Scientist: This site on a tRNA endonuclease-like protein from unclassified Caudoviricetes mixes charged helical side chains with nonpolar and aromatic ones. How can a nanobody cover the greasy parts while giving the charges partners?

The target is: MMTSKPHYVEYYYPDREDKRKELSHMISSANWMKYHHPELPFCHVPNEGMIPVQYREQLLSSGMKPGCSDFLLLAPRHGFTYAAIELKRATKDISSPVSDKQIEWLKACRAEGACSVVCYGFKSFKVFVEWYLN

The starting nanobody is: QVQLQESGGGLVQAGGSLRLSCAASGSIARFNLVDWDRQAPGKQRELVATIFKSGIIDYADSVKGRFTISRDNAKNTVYLQMNSLKPEDTAVYYCNALRMRSYAEGTNYWGQGTQVTVSS

Folding the sequences together gives this model.
């Protein structure tokens, strides 16, 4: 199911038996992109949650942006300049909420012509990306 | 209004094969994806296979190598060929389709389901 929110569209196509952590969904999504779309400029933007404190200050000073979306798909499609993709776990009941910083980032991307989305799990990621690229 | 109808279910012995059909009342060329799901008694519905408009295909790990999803746009039909069937494949099988008008607007279509029973 797709749901329009003020600053992004939510993709909720859950696999209800999938209890994997967010990182597992990110790995699956990146591998799927590498296999099916290796020619496209696509990257995971690591969040600061797993970064030791001493490196966090250096990364922030060098331009790391809190709330930056998990993925950037830097290919223009459907009149959008790129896609900014936040990834969550497969179901809302086990996912963290979309934070104010994530919303601010997705809003800023949308203002610059991006397709801003939040995808609940690997299936939702595939549903969005297959639409975006075709 | 597009309608989906599954057929081809039935009773089969372990090791046997069945081919499920999902016939659409309209063009399937507009579907962004078609899923086959299944639901066993007392269990949650689980994804079995997906075919995207692009032709990319995904399978659940439990059916890889045994099941094949395919489509025939001329017949407006999506198929699930199920080989080497096991008792744990016993379930009601549903097809469902997604048609998107935009990144923010889509319609889901569901079939009524077809029973597959695999006896040992």
């Amino acid at each position: 199911m797709m749901t329009s929110k003020p600053h992004y569209v939510e993709y909720y196509y859950p696999d209800r038996e999938d209890k994997r952590k967010e990182l597992s969904h990110m790995i699956s999504s990146a591998n799927w992109m590498k296999y099916h779309h290796p020619e496209l400029p696509f990257c995971h933007v690591p969040n600061e949650g797993m970064i030791p404190v001493q490196y966090r200050e250096q990364l922030l000073s060098s331009g790391m942006k809190p709330g930056c979306s998990d993925f950037l798909l830097l290919a223009p499609r459907h009149g959008f300049t790129y896609a900014a993709i936040e990834l969550k776990r497969a179901t809302k009941d086990i996912s963290s909420p979309v934070s104010d910083k994530q919303i601010e980032w997705l809003k800023a991307c949308r203002a610059e012509g991006a397709c801003s989305v939040v995808c609940y799990g690997f299936k939702s990621f595939k549903v969005f990306v297959e639409w975006y690229l075709n | 209004q597009v309608q989906l109808q599954e057929s081809g279910g039935g009773l089969v012995q372990a090791g046997g094969s069945l081919r499920l059909s999902c016939a659409a009342s309209g063009s399937i060329a507009r579907f962004n994806l078609v899923d086959w799901d299944r639901q066993a008694p007392g269990k949650q519905r689980e994804l079995v296979a997906t075919i995207f408009k692009s032709g990319i295909i995904d399978y659940a790990d439990s059916v890889k190598g045994r099941f094949t999803i395919s489509r025939d746009n001329a017949k407006n039909t999506v198929y699930l060929q199920m080989n080497s069937l096991k008792p744990e494949d016993t379930a009601v099988y549903y097809c469902n389709a997604l048609r998107m008008r935009s990144y923010a607007e889509g319609t889901n279509y569901w079939g009524q389901g077809t029973q597959v029973t695999v006896s040992s």

Colleague: Each round mutates the best design so far, the parent. Structures and mutation effects alike are inferred from computation, not measured. Numbering is sequential along each chain, not an antibody scheme.

Scientist: Do F52N, L98I and N108L together make a better or a worse binder?

Colleague: A far worse one, by prediction. The parent's CDR2 Phe52 rests against target Lys126 and Glu130. In CDR3, Leu98 meets target Met2 and Tyr13, and Asn108 grazes that tyrosine. The variant cannot be placed reliably, and no single mutation can be blamed.

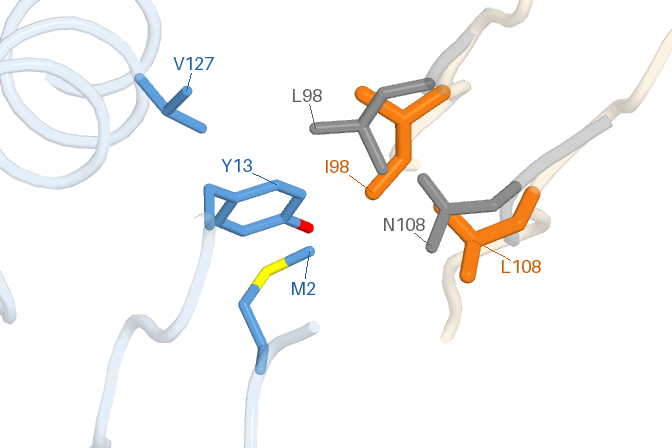
L98I and N108L on the parent's pose, with old side chains gray, new ones orange, and target Met2, Tyr13 and Val127 blue. Throughout, dashed lines are the polar contacts of just the one model drawn; only those that persist from model to model count as bonds in the text.

Scientist: What about F52S, S54T and D58E, all in CDR2? Worth it?

Colleague: Probably not; binding is predicted to fall sharply. Besides replacing the Phe52 ring, this alters Ser54, which hydrogen-bonds to target Glu130, and Asp58, which forms a salt bridge with target Lys126. No dependable complex emerges to show which matters.

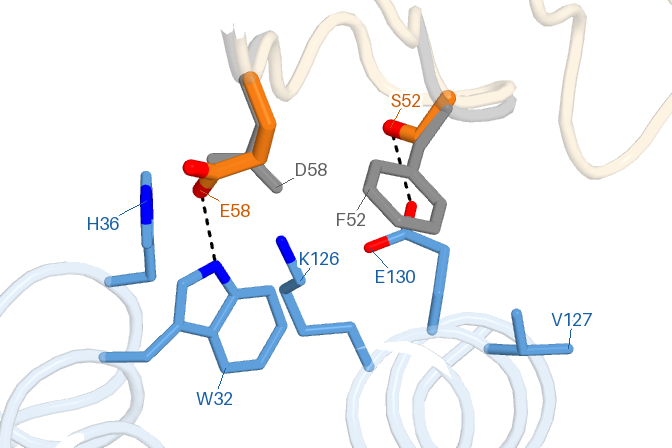
D58E and F52S, with target Trp32, Lys126 and Glu130.

Scientist: Does D58R improve binding, or is it a liability?

Colleague: It's a severe predicted liability, leaving the pose uncertain. Arginine puts a positive charge where aspartate pairs with target Lys126, plausibly turning attraction into repulsion.

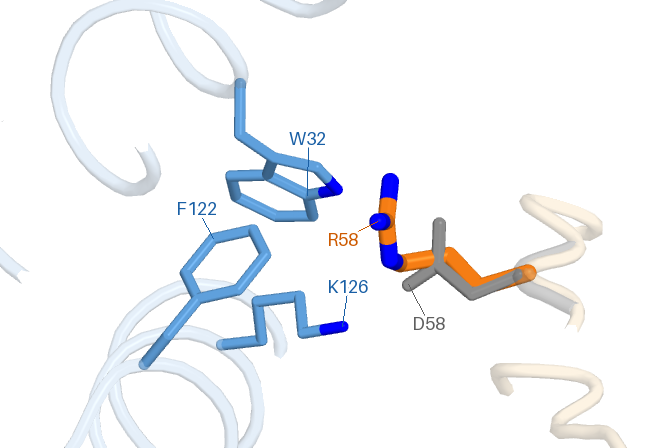
D58R on the parent's pose, with target Trp32, Phe122 and Lys126.

Scientist: How should S54H affect complex formation?

Colleague: It is predicted to be strongly disfavoured. Serine's small hydroxyl bonds to target Glu130, and a bulky imidazole may not fit that geometry, though there is no trustworthy pose to check.

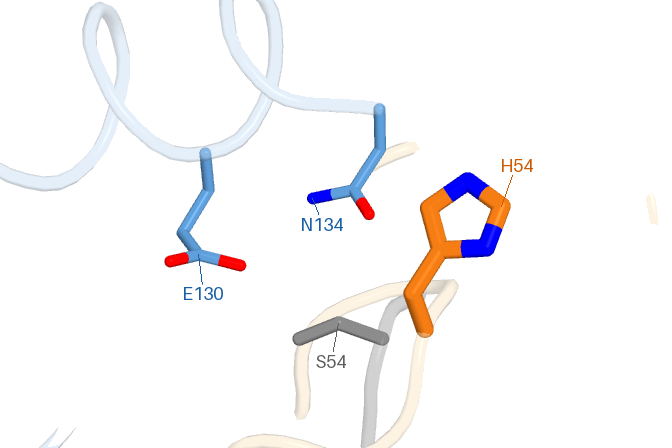
S54H, with target Glu130 and Asn134.

Scientist: Does the S102D variant, in CDR3, outperform the parent?

Colleague: No, it is predicted to underperform. Either residue only brushes target Met2 and Trp131, but the neighbouring binder Tyr103 loses its hydrogen bond to target Arg110, suggesting an effect passed along the loop.

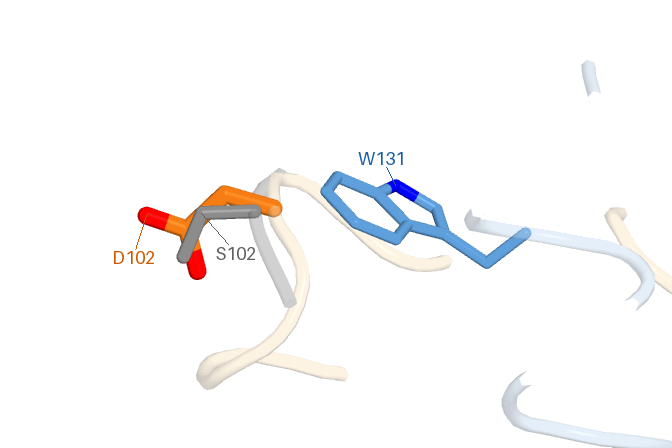
S102D, with target Trp131.

Scientist: After I56L, S102I and G106S, does the binder attach better?

Colleague: No, it is expected to attach far less well, with no settled pose. The parent's CDR2 Ile56 lies against target Trp32 and His36, while CDR3 Ser102 and Gly106 hardly reach the target. The three effects cannot be separated here.

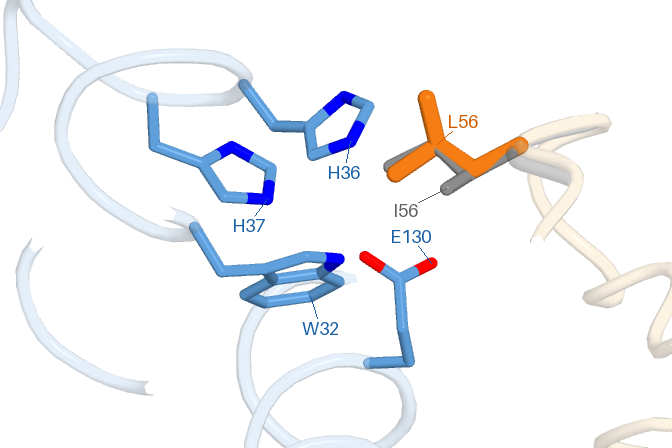
I56L on the parent's pose, with target Trp32, His36 and His37.

Scientist: Does F52N alone make a better or a worse binder?

Colleague: A far worse one in the model, with no reliable placement. Phenylalanine can cover the carbon stems of target Lys126 and Glu130; a small polar amide probably cannot.

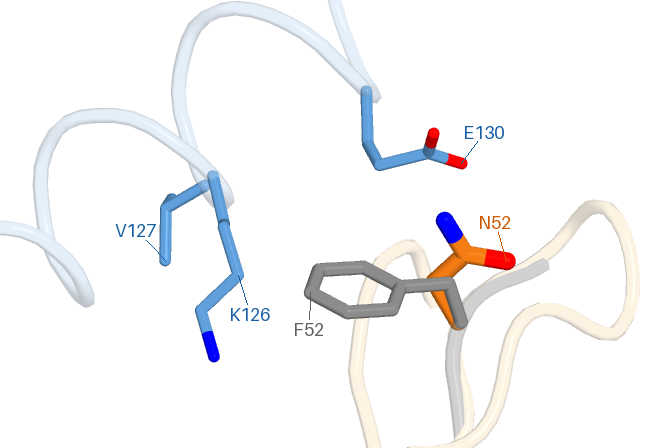
F52N on the parent's pose, with target Lys126, Val127 and Glu130.

Scientist: Is S102G worth making?

Colleague: Probably not; predicted binding drops steeply and the pose becomes unclear. Serine's faint contacts don't explain this. Glycine may make CDR3 too flexible.

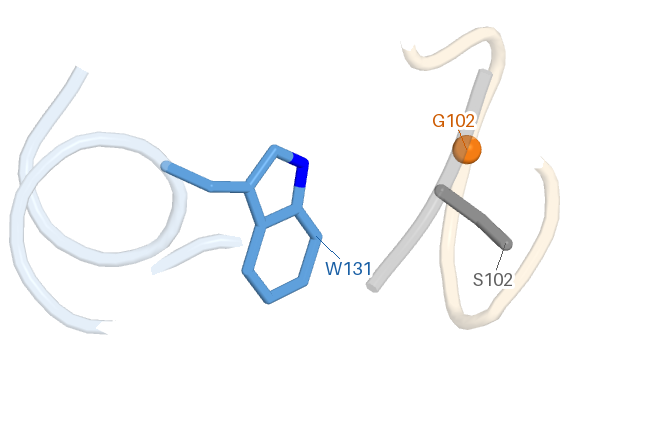
S102G, with target Trp131.

Scientist: Is Y103A an improvement or a liability?

Colleague: It greatly improves predicted binding, and this becomes the parent. CDR3 Tyr103 contacts target Val9, Phe80, Cys115 and Trp131 and hydrogen-bonds to Arg110. Alanine keeps the Trp131 contact and the backbone hydrogen bond to target Tyr11. Fewer contacts don't explain a gain, but perhaps the ring crowds this spot and a methyl lets the backbone settle against the target's strand.

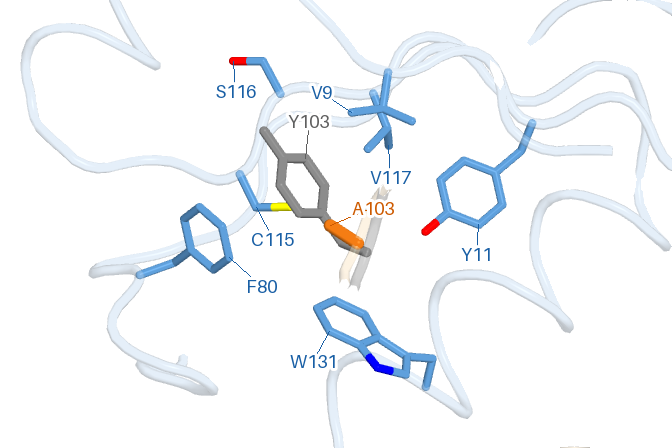
Y103A, with target Val9, Tyr11, Phe80, Cys115 and Trp131.

Scientist: What do I56L, S102T and A103F do to complex formation?

Colleague: It is predicted to be heavily disfavoured, with no credible arrangement. Restoring a ring at binder position 103 fits the crowding idea, but reshaping Ile56, beside target Trp32 and His36, or replacing binder Ser102 could also be responsible.

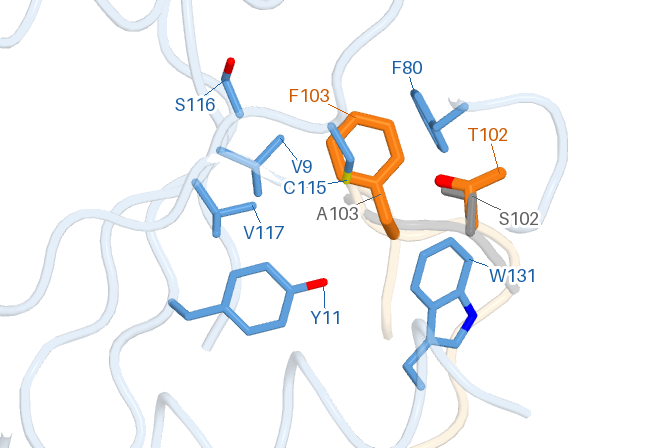
A103F and S102T, with target Tyr11, Phe80 and Trp131.

Scientist: Does N32Q, in CDR1, outperform the parent?

Colleague: No, they are predicted to perform alike, so the parent stays. Asparagine skims target Trp131; the longer glutamine leans on it and hydrogen-bonds to the Glu130 backbone. The cost of ordering and desolvating that side chain may cancel the benefit.

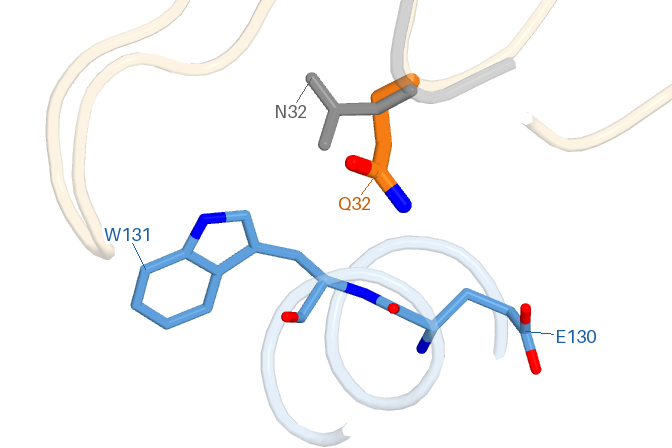
N32Q, with target Glu130 and Trp131.

Scientist: With L98V, does the binder attach better than before?

Colleague: No, less well, the model suggests. Leucine spans target Met2 and Tyr13, whereas valine, one carbon shorter, reaches only Tyr13. The lost nonpolar coverage is a likely cause.

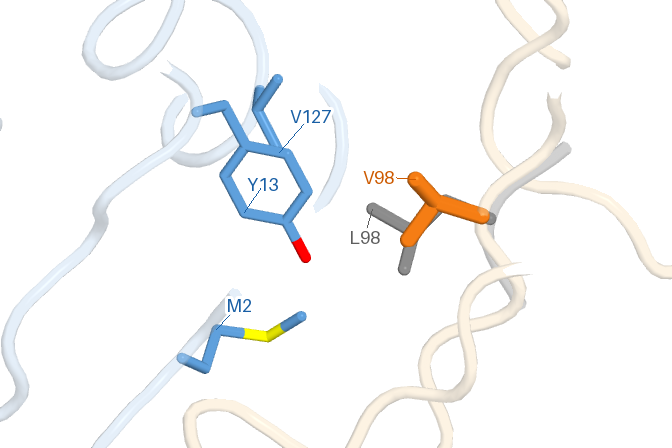
L98V, with target Met2, Tyr13 and Val127.

Scientist: And L33F, in CDR1: a better or a worse binder?

Colleague: A better one, as computed, and the new parent. Leucine touches target Val127, while phenylalanine also reaches Tyr13. Binder Phe52 gains contact with target Val127, and binder Asp58 nestles against target Lys126. The broader packing apparently outweighs two losses: binder Thr50's hydrogen bond to target Lys123, and binder Leu98's contact with target Met2.

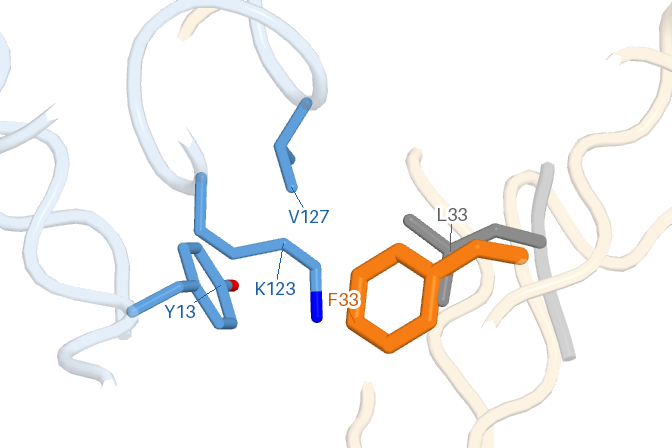
L33F, with target Tyr13, Lys123 and Val127.

Scientist: Is S102I worthwhile on its own?

Colleague: Probably not; a large fall in binding is predicted, without a convincing pose. Contacts offer little explanation. Since aspartate, glycine and isoleucine all fare worse, serine may support a particular loop shape.

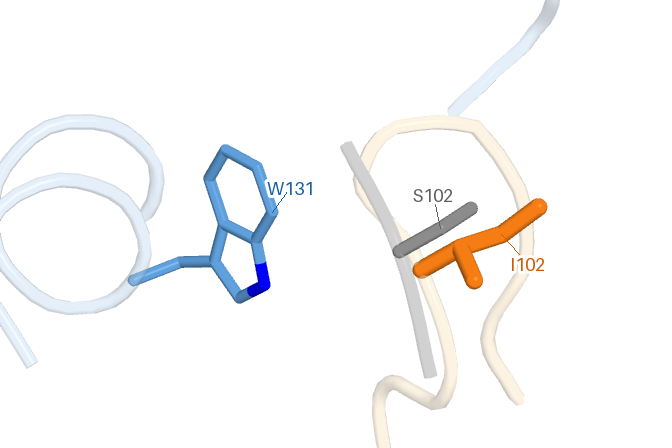
S102I, with target Trp131.

Scientist: Do F33Y, F52W and N108G help binding or hinder it?

Colleague: They improve predicted binding, and all three carry forward. Binder Tyr33 keeps target Val127 and trades Tyr13 for Lys123. Binder Trp52 adds target Lys123 to Lys126, Val127 and Glu130, while binder Gly108 makes no lasting contact. Elsewhere, framework Gln44 meets target Glu17 and binder Leu98 regains target Met2, though binder Asp58 and Ala103 lose some packing. Larger aromatics may cover the helix better, but no mutation earns the credit alone.

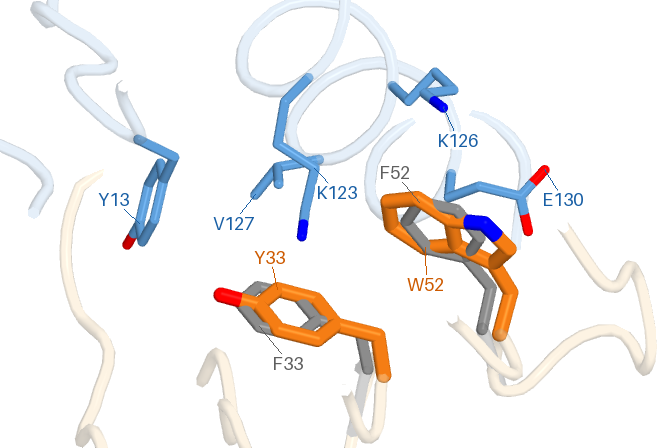
F52W and F33Y, with target Tyr13, Lys123, Lys126, Val127 and Glu130.

Scientist: What is the forecast for complex formation with S54T?

Colleague: It is predicted to be strongly disfavoured. Threonine touches target Asn134 and loses serine's hydrogen bond to Glu130, although binder Ala103 picks up target Phe80. The hydroxyl remains, so, as with histidine, added bulk may be the trouble.

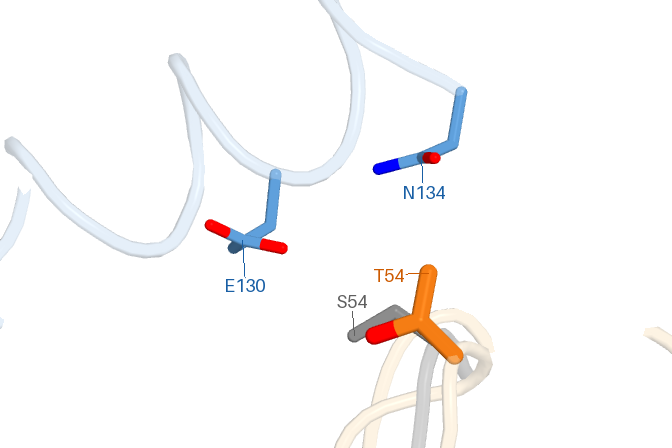
S54T, with target Glu130 and Asn134.

Scientist: Which design comes out best overall?

Colleague: The one carrying L33Y, F52W, Y103A and N108G, predicted to bind far better than the start, with a confidently modelled interface.

Its sequence is: QVQLQESGGGLVQAGGSLRLSCAASGSIARFNYVDWDRQAPGKQRELVATIWKSGIIDYADSVKGRFTISRDNAKNTVYLQMNSLKPEDTAVYYCNALRMRSAAEGTGYWGQGTQVTVSS

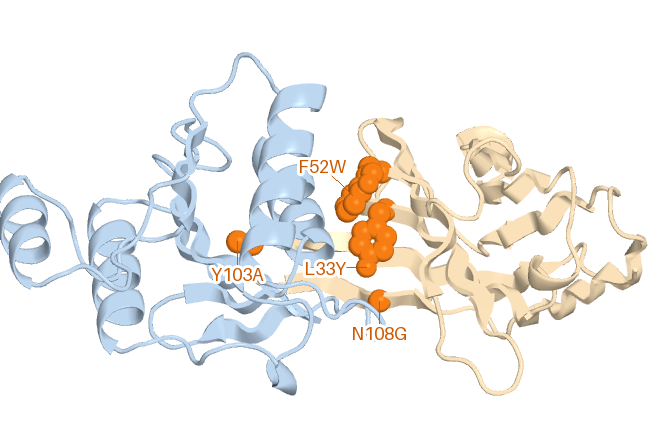
The final complex, with the target pale blue, the binder pale orange and side chains that differ from the start as orange spheres.

Scientist: So what does this target want from a binder?

Colleague: The predictions favour aromatics at binder positions 33 and 52, covering the target helix around Val127. Around them, binder Asp35 and Asp58 pair with target Lys123 and Lys126, and the small binder Ser54 bonds to target Glu130. Nonpolar binder residues extend the interface: Ile56 against target Trp32 and His36, Leu98 against Met2 and Tyr13, and Met100 against Met2, Tyr11 and Trp131. CDR3 fares best with serine at 102 and alanine at 103, its backbone bonded to target Tyr11.

On the binder, they argue against a small polar residue at 52, extra bulk at 54, a positive charge at 58, a shorter side chain at 98, replacing Ser102, or a large ring at 103.